# Antibody Fv variants modelled against a ParE-like toxin domain-containing protein

Target, a bacterial ParE-like toxin domain-containing protein: MKIRRSASFFKDYKNLPAQIQIRADKQLLSLVENPKHPSLRIKKLRGTDIFEIRVTQGYRLTFKIEKEFLILRRIGTHDLLKQEGRR

Starting Fv, numbered sequentially along each chain: VH: EVQLVESGAEVKKPGSSVKVSCKASGDTSSYYVLSWVRQAPGQGLEWMGGILSTNGYINYAQKFQGRVTITADESTSTAYMELSSLRSEDTAVYYCARRPLLLLLNYEELKISEVWGQGTTVTVSS VL: QSALTQPASVSGSLGQSVTISCTGSSSYIGDDNIVSWYQQHPGKAPNLMIYDSTRASGVSNRFSGSKSGNTASLTISGLQAEDEADYYCSSESETTPTVFGGGTKLTVL

Predicted starting complex, target first:
Amino acid sequence: MKIRRSASFFKDYKNLPAQIQIRADKQLLSLVENPKHPSLRIKKLRGTDIFEIRVTQGYRLTFKIEKEFLILRRIGTHDLLKQEGRR
Amino acid sequence: EVQLVESGAEVKKPGSSVKVSCKASGDTSSYYVLSWVRQAPGQGLEWMGGILSTNGYINYAQKFQGRVTITADESTSTAYMELSSLRSEDTAVYYCARRPLLLLLNYEELKISEVWGQGTTVTVSS
Amino acid sequence: QSALTQPASVSGSLGQSVTISCTGSSSYIGDDNIVSWYQQHPGKAPNLMIYDSTRASGVSNRFSGSKSGNTASLTISGLQAEDEADYYCSSESETTPTVFGGGTKLTVL
Repeated sequence: MKIRRSASFFKDYKNLPAQIQIRADKQLLSLVENPKHPSLRIKKLRGTDIFEIRVTQGYRLTFKIEKEFLILRRIGTHDLLKQEGRR
Repeated sequence: EVQLVESGAEVKKPGSSVKVSCKASGDTSSYYVLSWVRQAPGQGLEWMGGILSTNGYINYAQKFQGRVTITADESTSTAYMELSSLRSEDTAVYYCARRPLLLLLNYEELKISEVWGQGTTVTVSS
Repeated sequence: QSALTQPASVSGSLGQSVTISCTGSSSYIGDDNIVSWYQQHPGKAPNLMIYDSTRASGVSNRFSGSKSGNTASLTISGLQAEDEADYYCSSESETTPTVFGGGTKLTVL
């Protein structure tokens, strides 16, 4: 699985608190190695082709899969990402 | 590939300060975590603090809070650690270590790595 | 006193497997902690072997890391002479800064 990152994702990531940036790197490693790992708490957002994983209790990461690419979309607080599922 | 070269050995008197440099060369990405770790003779590893390149956030180990200052100069790809009010127990080898932030790399395949400097020996004696 | 406890030494014969333990409270070894393992040969800088459960680039698959309860473990299979070194665990999380264990000397017999 090859990784691509949106411009919005880069901006989101750079605005995260430091320890959330570090945790996000670890969760991405887990996602690539074992997407079924329970700590990810992966779910598909209702009515979309967008997936969400847990970074921490308060932070989430969204992505979609297109062919062989995992495309990172957004990362931020759970409340900040509420609009992601509406397309 | 990134290489880290630290400044040369130092002999210091108690009560003075030391500033160790850590220069990165090769693929010097602007997105990394850089840590300072020391090791007293015959002892284990001790984390002193680190800096996050994305926003300049700095975190210090509680033991060194108030005595250690970590800075970075992006124009020269050099990080610095300054330890003040030196004591004999600060005699150690001081390492810098650098790990790239994976989410900001352009690589399609993820690989975790961490590069260490060769170490700087600081001797504190009267 | 260290927040992470490792045995002072471990030994094993060529070709055998050994496991080095790292224990701590739930604040240091729990679900949200990143536990790493480092190898250090005498006179050399440490080398990252395991980041959480992922082998670092270039590290042999003879090395594996795991975590269960409040214990993290490094397992080295098929012991070779060059595996003789000091091994350190470390822990970090969003609420706790990095700490190292006291280190374990591995002797290959």

Binding was not measured; all structures and outcomes described here were computed predictions.

## 1. Heavy Leu102Ile + light Ile34Phe

Modelling suggested that, with heavy Leu102Ile + light Ile34Phe, the Fv lost affinity for the target. In CDR-H3, heavy Ile102 preserved the backbone hydrogen bonds to target Arg5 and Asp25 and still lay against Leu29, but no longer packed against Asp25. In CDR-L1, the larger light Phe34 stayed on target Lys26 and exchanged Ile22 for Arg23, Gln27 and His37. Salt bridges from light Asp52 to target Lys26 and from heavy Glu108 to target Lys2 disappeared. Either change of shape could have been responsible, and the starting design remained the running best.

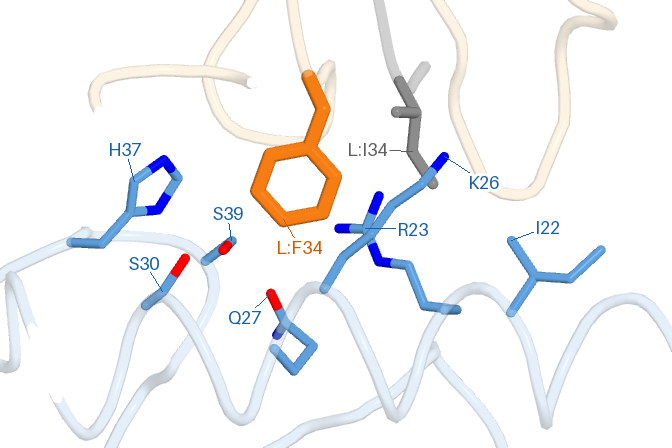
Light Ile34Phe near target Ile22, Arg23, Lys26, Gln27 and His37, with the old side chain in gray, the new one in orange and target residues in blue. Dashes in these pictures mark polar contacts in a single prediction; the text follows the consensus of the predictions, so the two can differ.

## 2. Heavy Tyr107Thr

Heavy Tyr107Thr moved predicted binding in neither direction. The tyrosine in CDR-H3 had only grazed target Arg5, and the threonine merely brushed Ile3 and Arg5, suggesting that the ring contributed little. Light Asp32 gained a backbone hydrogen bond to target Arg23, while heavy Glu108 lost its salt bridge to target Lys2. The running best was unchanged.

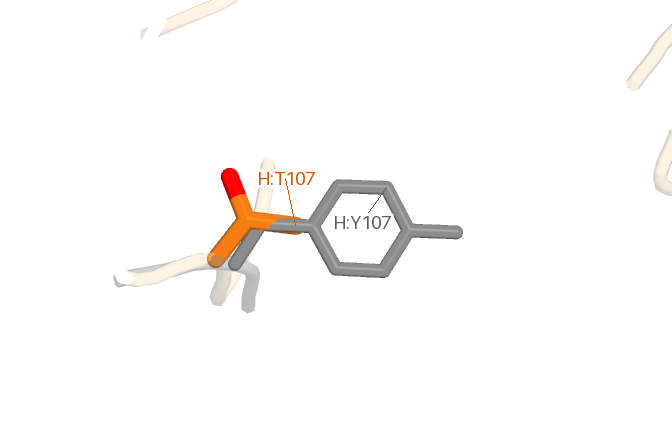
Heavy Tyr107Thr, with no target residue near enough to be drawn.

## 3. Heavy Tyr107Thr + light Thr98Pro

The heavy Tyr107Thr + light Thr98Pro variant's predicted affinity rose above that of the running best. Heavy Thr107 now formed a backbone hydrogen bond to target Arg5, and neighbouring heavy Glu108 switched its salt bridge from target Lys2 to Arg4. Light position 98, in CDR-L3, made no persistent target contact before or after. Since the heavy edit alone had been neutral, the proline appeared to matter, by itself or in combination. Its restricted backbone may have steadied CDR-L3, although the contacts did not establish this. Both edits were carried forward.

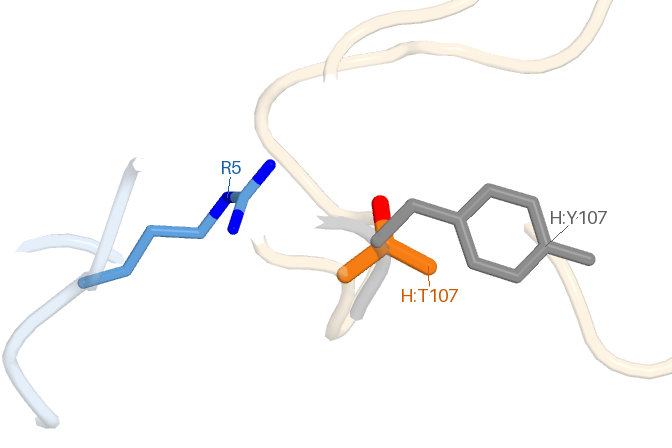
Heavy Tyr107Thr beside target Arg5.

## 4. Light Glu92Leu

The computed effect of light Glu92Leu was to weaken binding. The CDR-L3 glutamate had scarcely reached target Ile22, whereas leucine rested against it. Elsewhere, heavy Thr54 gained packing with target Lys14, and light Thr54 lost packing with target Glu33. These contacts did not clearly explain the decline, and the edit was discarded despite its added hydrophobic contact.

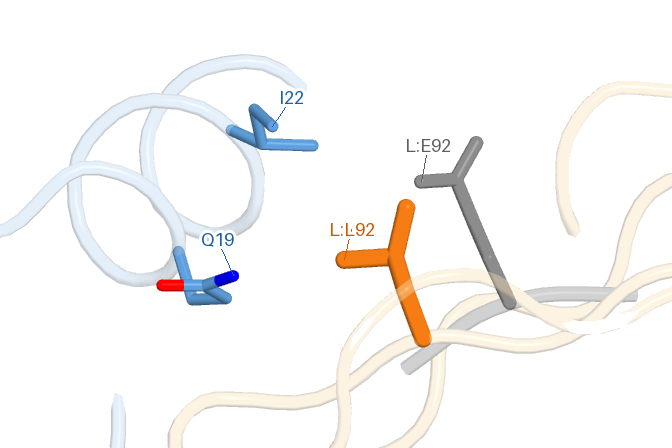
Light Glu92Leu with target Gln19 and Ile22.

## 5. Heavy Leu52Phe

In the heavy Leu52Phe variant, modelled recognition of the target was better. Leucine at this CDR-H2 position had packed only against target Ala18. Phenylalanine also reached Ile22, a turn further along the same target helix. Engaging more of that helix was a plausible source of the gain, and the edit was carried forward.

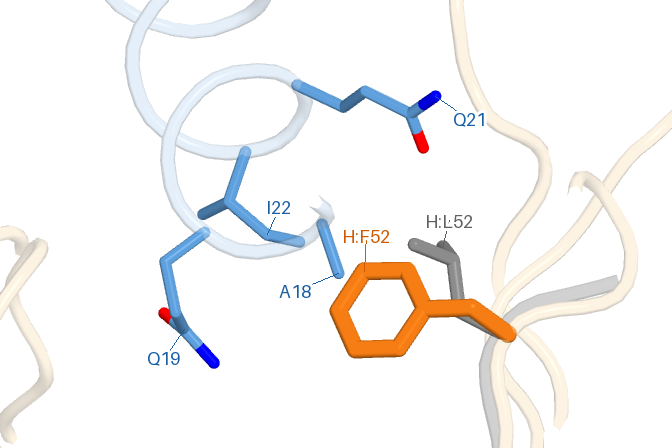
Heavy Leu52Phe with target Ala18, Gln19, Gln21 and Ile22.

## 6. Heavy Phe52Tyr

In our computational screen, heavy Phe52Tyr was predicted to leave binding about the same. Tyrosine covered target Ala18 and Ile22 as phenylalanine had, and its hydroxyl added no hydrogen bond to the target. The shared ring probably did the same work in each. Heavy Phe52 was retained.

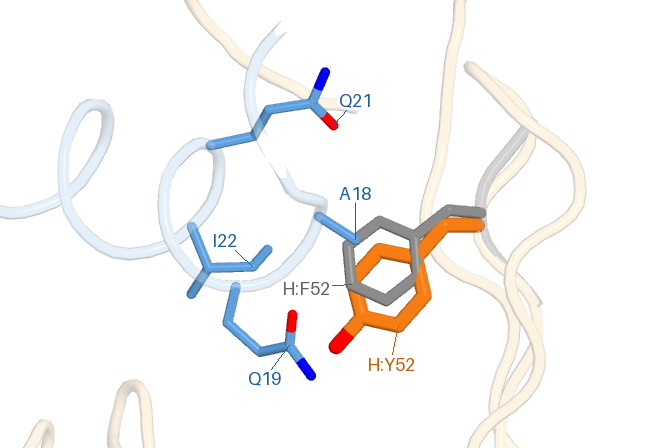
Heavy Phe52Tyr with target Ala18, Gln19, Gln21 and Ile22.

## 7. Light Ser93Ala

Modelling suggested that, with light Ser93Ala, the Fv retained its affinity. Serine and alanine at this CDR-L3 position each made only glancing contact with target Gln19, so the hydroxyl appeared dispensable. The edit was not adopted.

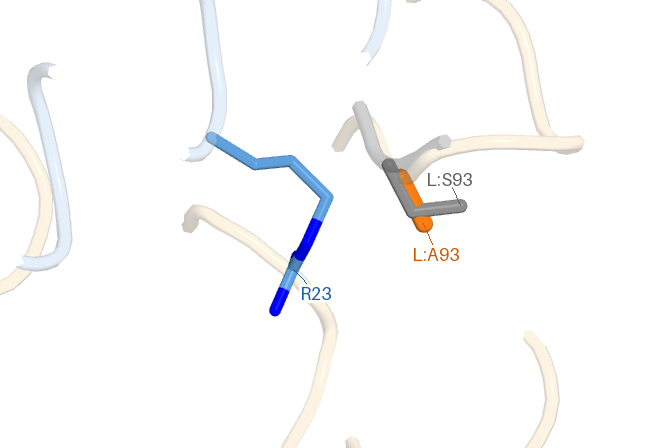
Light Ser93Ala near target Arg23.

## 8. Heavy Leu102Asp + heavy Thr107Glu

Heavy Leu102Asp + heavy Thr107Glu pushed predicted binding sharply downward. Heavy Leu102 had packed against target Asp25 and Leu29 and made backbone hydrogen bonds to Arg5 and Asp25; the aspartate held no stable contact. Adjacent heavy Leu103 also came away from target Phe9, Tyr13 and Ala24. Heavy Glu107 traded the backbone hydrogen bond to target Arg5 for packing and a salt bridge with Arg4. Repulsion between heavy Asp102 and target Asp25 may have displaced the loop, but this trial could not separate the edits. Neither was kept.

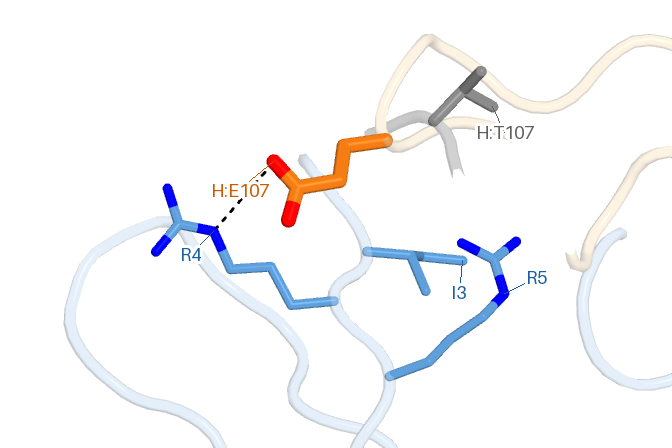
Heavy Thr107Glu with target Ile3, Arg4 and Arg5.

## 9. Heavy Leu102Lys

The heavy Leu102Lys variant's expected affinity fell below that of the running best. Lysine maintained the backbone hydrogen bonds to target Arg5 and Asp25 but gave up leucine's packing against Asp25 and Leu29. Despite its complementary charge, it formed no salt bridge with target Asp25. Heavy Tyr31 also lost its hold on target Lys14. The site seemed to reward nonpolar fit over charge pairing, and leucine stayed.

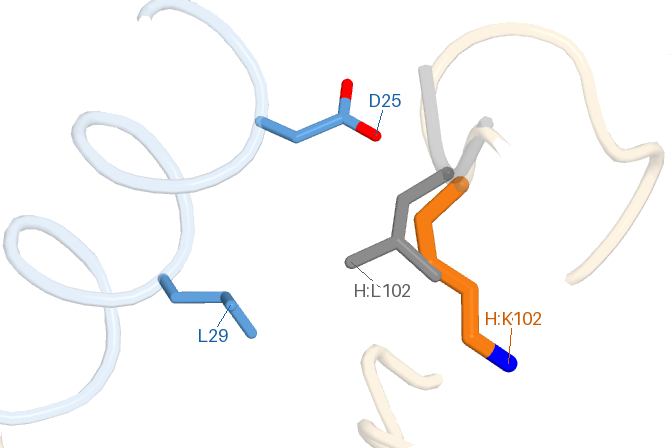
Heavy Leu102Lys with target Asp25 and Leu29.

## 10. Heavy Leu105Ile

The computed effect of heavy Leu105Ile was to strengthen binding. Either residue at this CDR-H3 position engaged the target only through backbone hydrogen bonding to Arg5. In CDR-H2, heavy Tyr57 gained packing against target Gln19. The β-branched isoleucine may have favored an extended loop conformation, but the local contacts offered no explanation. The edit was carried forward.

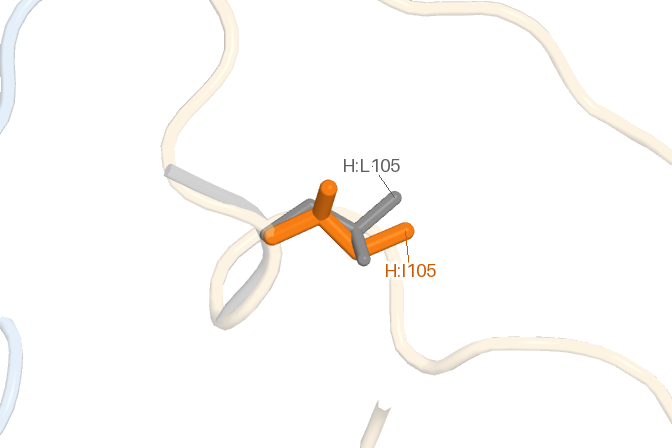
Heavy Leu105Ile, with no target residue near enough to be drawn.

## 11. Heavy Leu110Ile

In the heavy Leu110Ile variant, modelled recognition of the target was poorer. The CDR-H3 leucine had spanned a hydrophobic patch formed by target Ile3, Leu28 and Leu29. Isoleucine lost target Leu29, which heavy Ile112 picked up, and heavy Leu102 lost its backbone hydrogen bond to target Arg5. Because the two isomers differ mainly in where they branch, this patch was probably sensitive to shape. The edit was discarded.

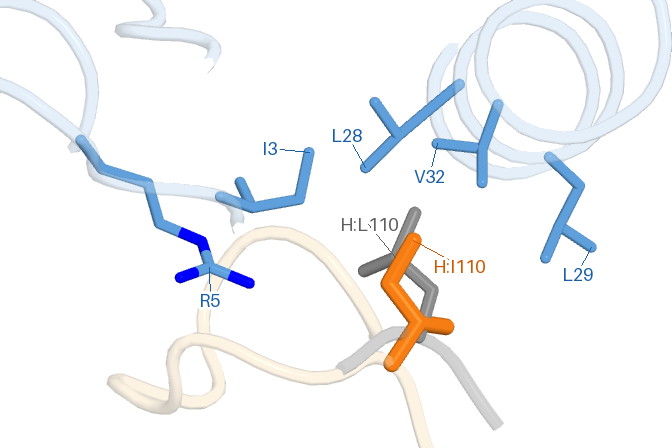
Heavy Leu110Ile with target Ile3, Arg5, Leu28, Leu29 and Val32.

## 12. Heavy Leu102Asp

In our computational screen, heavy Leu102Asp alone was predicted to weaken binding. Aspartate kept the backbone hydrogen bond to target Asp25 but lost that to Arg5, along with the packing against Asp25 and Leu29. Its carboxylate sat close to that of target Asp25, probably adding repulsion. Further along the loop, heavy Asn106 left target Phe10, and heavy Glu108 lost its main-chain pairing with target Ile3. The decline was smaller than in trial 8, although the backgrounds also differed at heavy position 105. Leucine was retained.

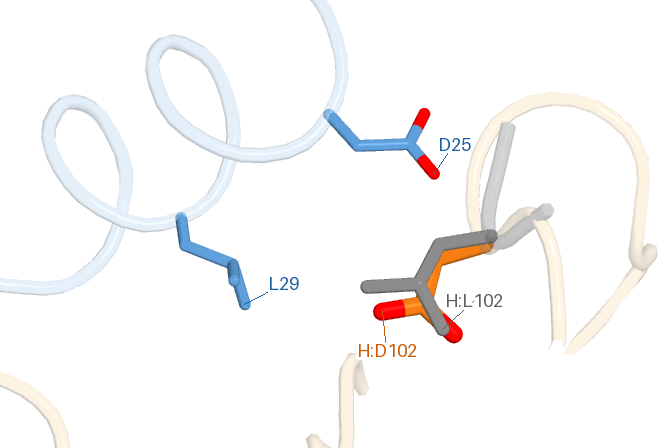
Heavy Leu102Asp with target Asp25 and Leu29.

## 13. Heavy Phe52Asn

Modelling suggested that, with heavy Phe52Asn, the Fv kept roughly the same affinity. Asparagine remained against target Ala18 and replaced the Ile22 contact with a hydrogen bond to Gln21. Among other shifts, heavy Val33 took up packing against target Ile22, while heavy Thr54 ceased packing against target Gln21. The new interactions may have compensated for the ring, which appeared not to be essential. The running best kept heavy Phe52.

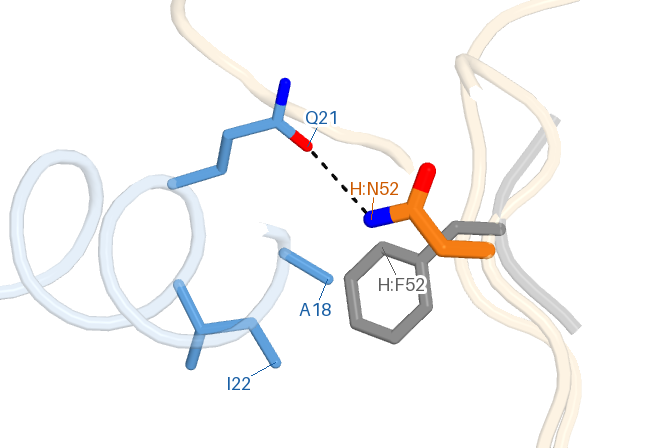
Heavy Phe52Asn with target Ala18, Gln21 and Ile22.

## 14. Heavy Phe52Asp + heavy Arg99Met

Heavy Phe52Asp + heavy Arg99Met drove predicted binding far lower. The Fv could not be placed reliably on the target, so the new contacts were unknown. Previously, heavy Phe52 had covered target Ala18 and Ile22. Heavy Arg99, in CDR-H3, had only skimmed target Ile22, although it formed a salt bridge with target Asp25 in the starting design. An acid facing a nonpolar surface, the loss of a positive charge, or both could have been costly. Neither edit was kept.

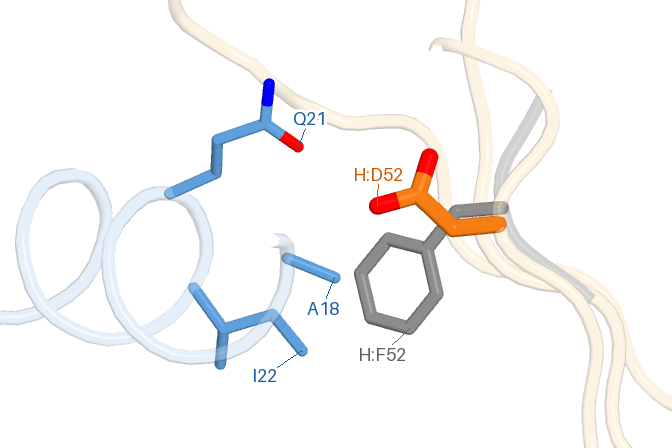
Heavy Phe52Asp with target Ala18, Gln21 and Ile22.

## 15. Heavy Leu102Gly + heavy Leu110Phe

The heavy Leu102Gly + heavy Leu110Phe variant's predicted affinity sank far below that of the running best. Heavy Gly102 lost leucine's packing and made backbone hydrogen bonds to target Tyr13 and Asp25 instead of Arg5 and Asp25. Heavy Phe110 held target Leu29 but lost Ile3 and Leu28. Heavy Leu103 also lost its backbone bond to target Arg5 and its packing against Phe9 and Tyr13. Added flexibility at one position and bulk at the other may have unseated CDR-H3, though their shares were unresolved. Both edits were discarded.

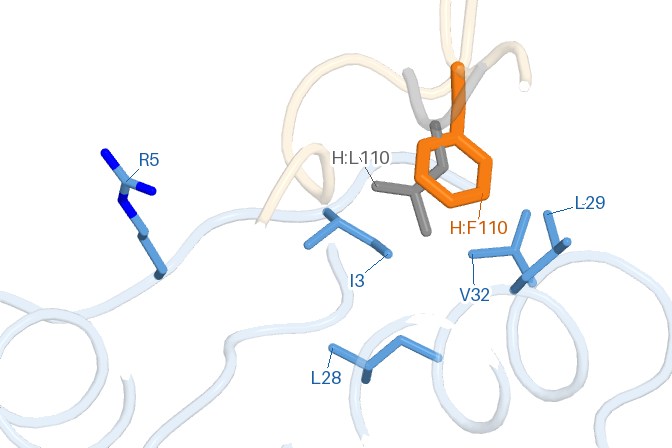
Heavy Leu110Phe with target Ile3, Arg5, Leu28, Leu29 and Val32.

## 16. Heavy Asn106Asp + heavy Thr107Asp

The computed effect of heavy Asn106Asp + heavy Thr107Asp was to leave binding much as it was. Heavy Asp106 still rested on target Phe10, and heavy Asp107 preserved the backbone hydrogen bond to target Arg5. This stretch of CDR-H3 probably tolerated acids because those contacts depended little on side-chain charge. The edits were not adopted.

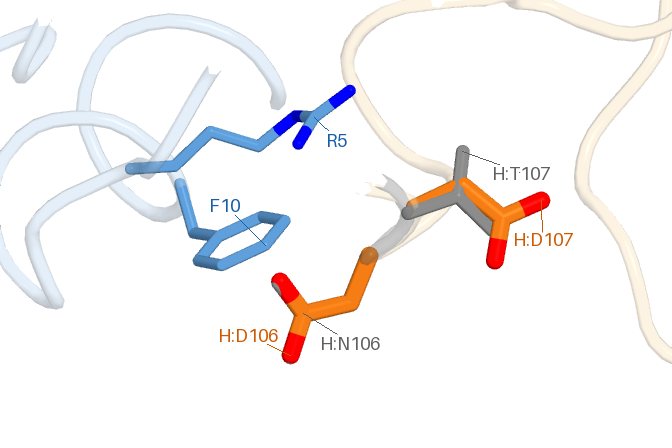
Heavy Asn106Asp + heavy Thr107Asp with target Arg5 and Phe10.

## The best design and what the predictions favored

The best design carried heavy Leu52Phe + heavy Leu105Ile + heavy Tyr107Thr + light Thr98Pro. It was predicted to bind far better than the starting Fv, and its interface was modelled with confidence.

Final Fv: VH: EVQLVESGAEVKKPGSSVKVSCKASGDTSSYYVLSWVRQAPGQGLEWMGGIFSTNGYINYAQKFQGRVTITADESTSTAYMELSSLRSEDTAVYYCARRPLLLLINTEELKISEVWGQGTTVTVSS VL: QSALTQPASVSGSLGQSVTISCTGSSSYIGDDNIVSWYQQHPGKAPNLMIYDSTRASGVSNRFSGSKSGNTASLTISGLQAEDEADYYCSSESETTPPVFGGGTKLTVL

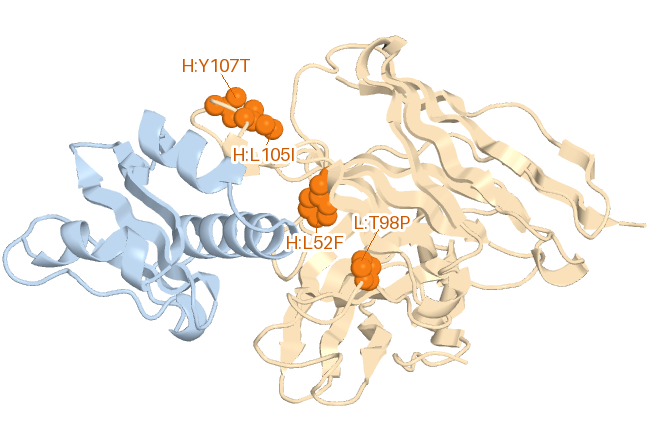
The final complex, with the target in pale blue, the Fv in pale orange and side chains that differ from the start as orange spheres.

The predictions favored a hydrophobic CDR-H3 held by backbone hydrogen bonds to target Arg5 and Asp25. Leucine was preferred at heavy 102, against target Asp25 and Leu29, and at heavy 110, against target Ile3, Leu28 and Leu29. Heavy Leu103 and Leu104, which were never varied, together covered target Phe9, Phe10 and Tyr13. Isoleucine outranked leucine at heavy 105, heavy 106 and 107 accepted small polar or acidic residues, and light Pro98 was favored alongside heavy Thr107.

At heavy 52, the favored side chains reached beyond target Ala18, either with a ring on Ile22 or with a neutral amide bonded to Gln21. Unedited acidic residues complemented the target's basic ones: heavy Glu108 paired with target Arg4, light Asp32 with target Arg23 and Arg54, and light Asp52 with target Lys26.

The predictions argued against a charge of either sign at heavy 102, isoleucine at heavy 110 and leucine at light 92. They also disfavored heavy Leu102Ile + light Ile34Phe and, strongly, heavy Leu102Gly + heavy Leu110Phe and heavy Phe52Asp + heavy Arg99Met, although these edits were assessed only as pairs.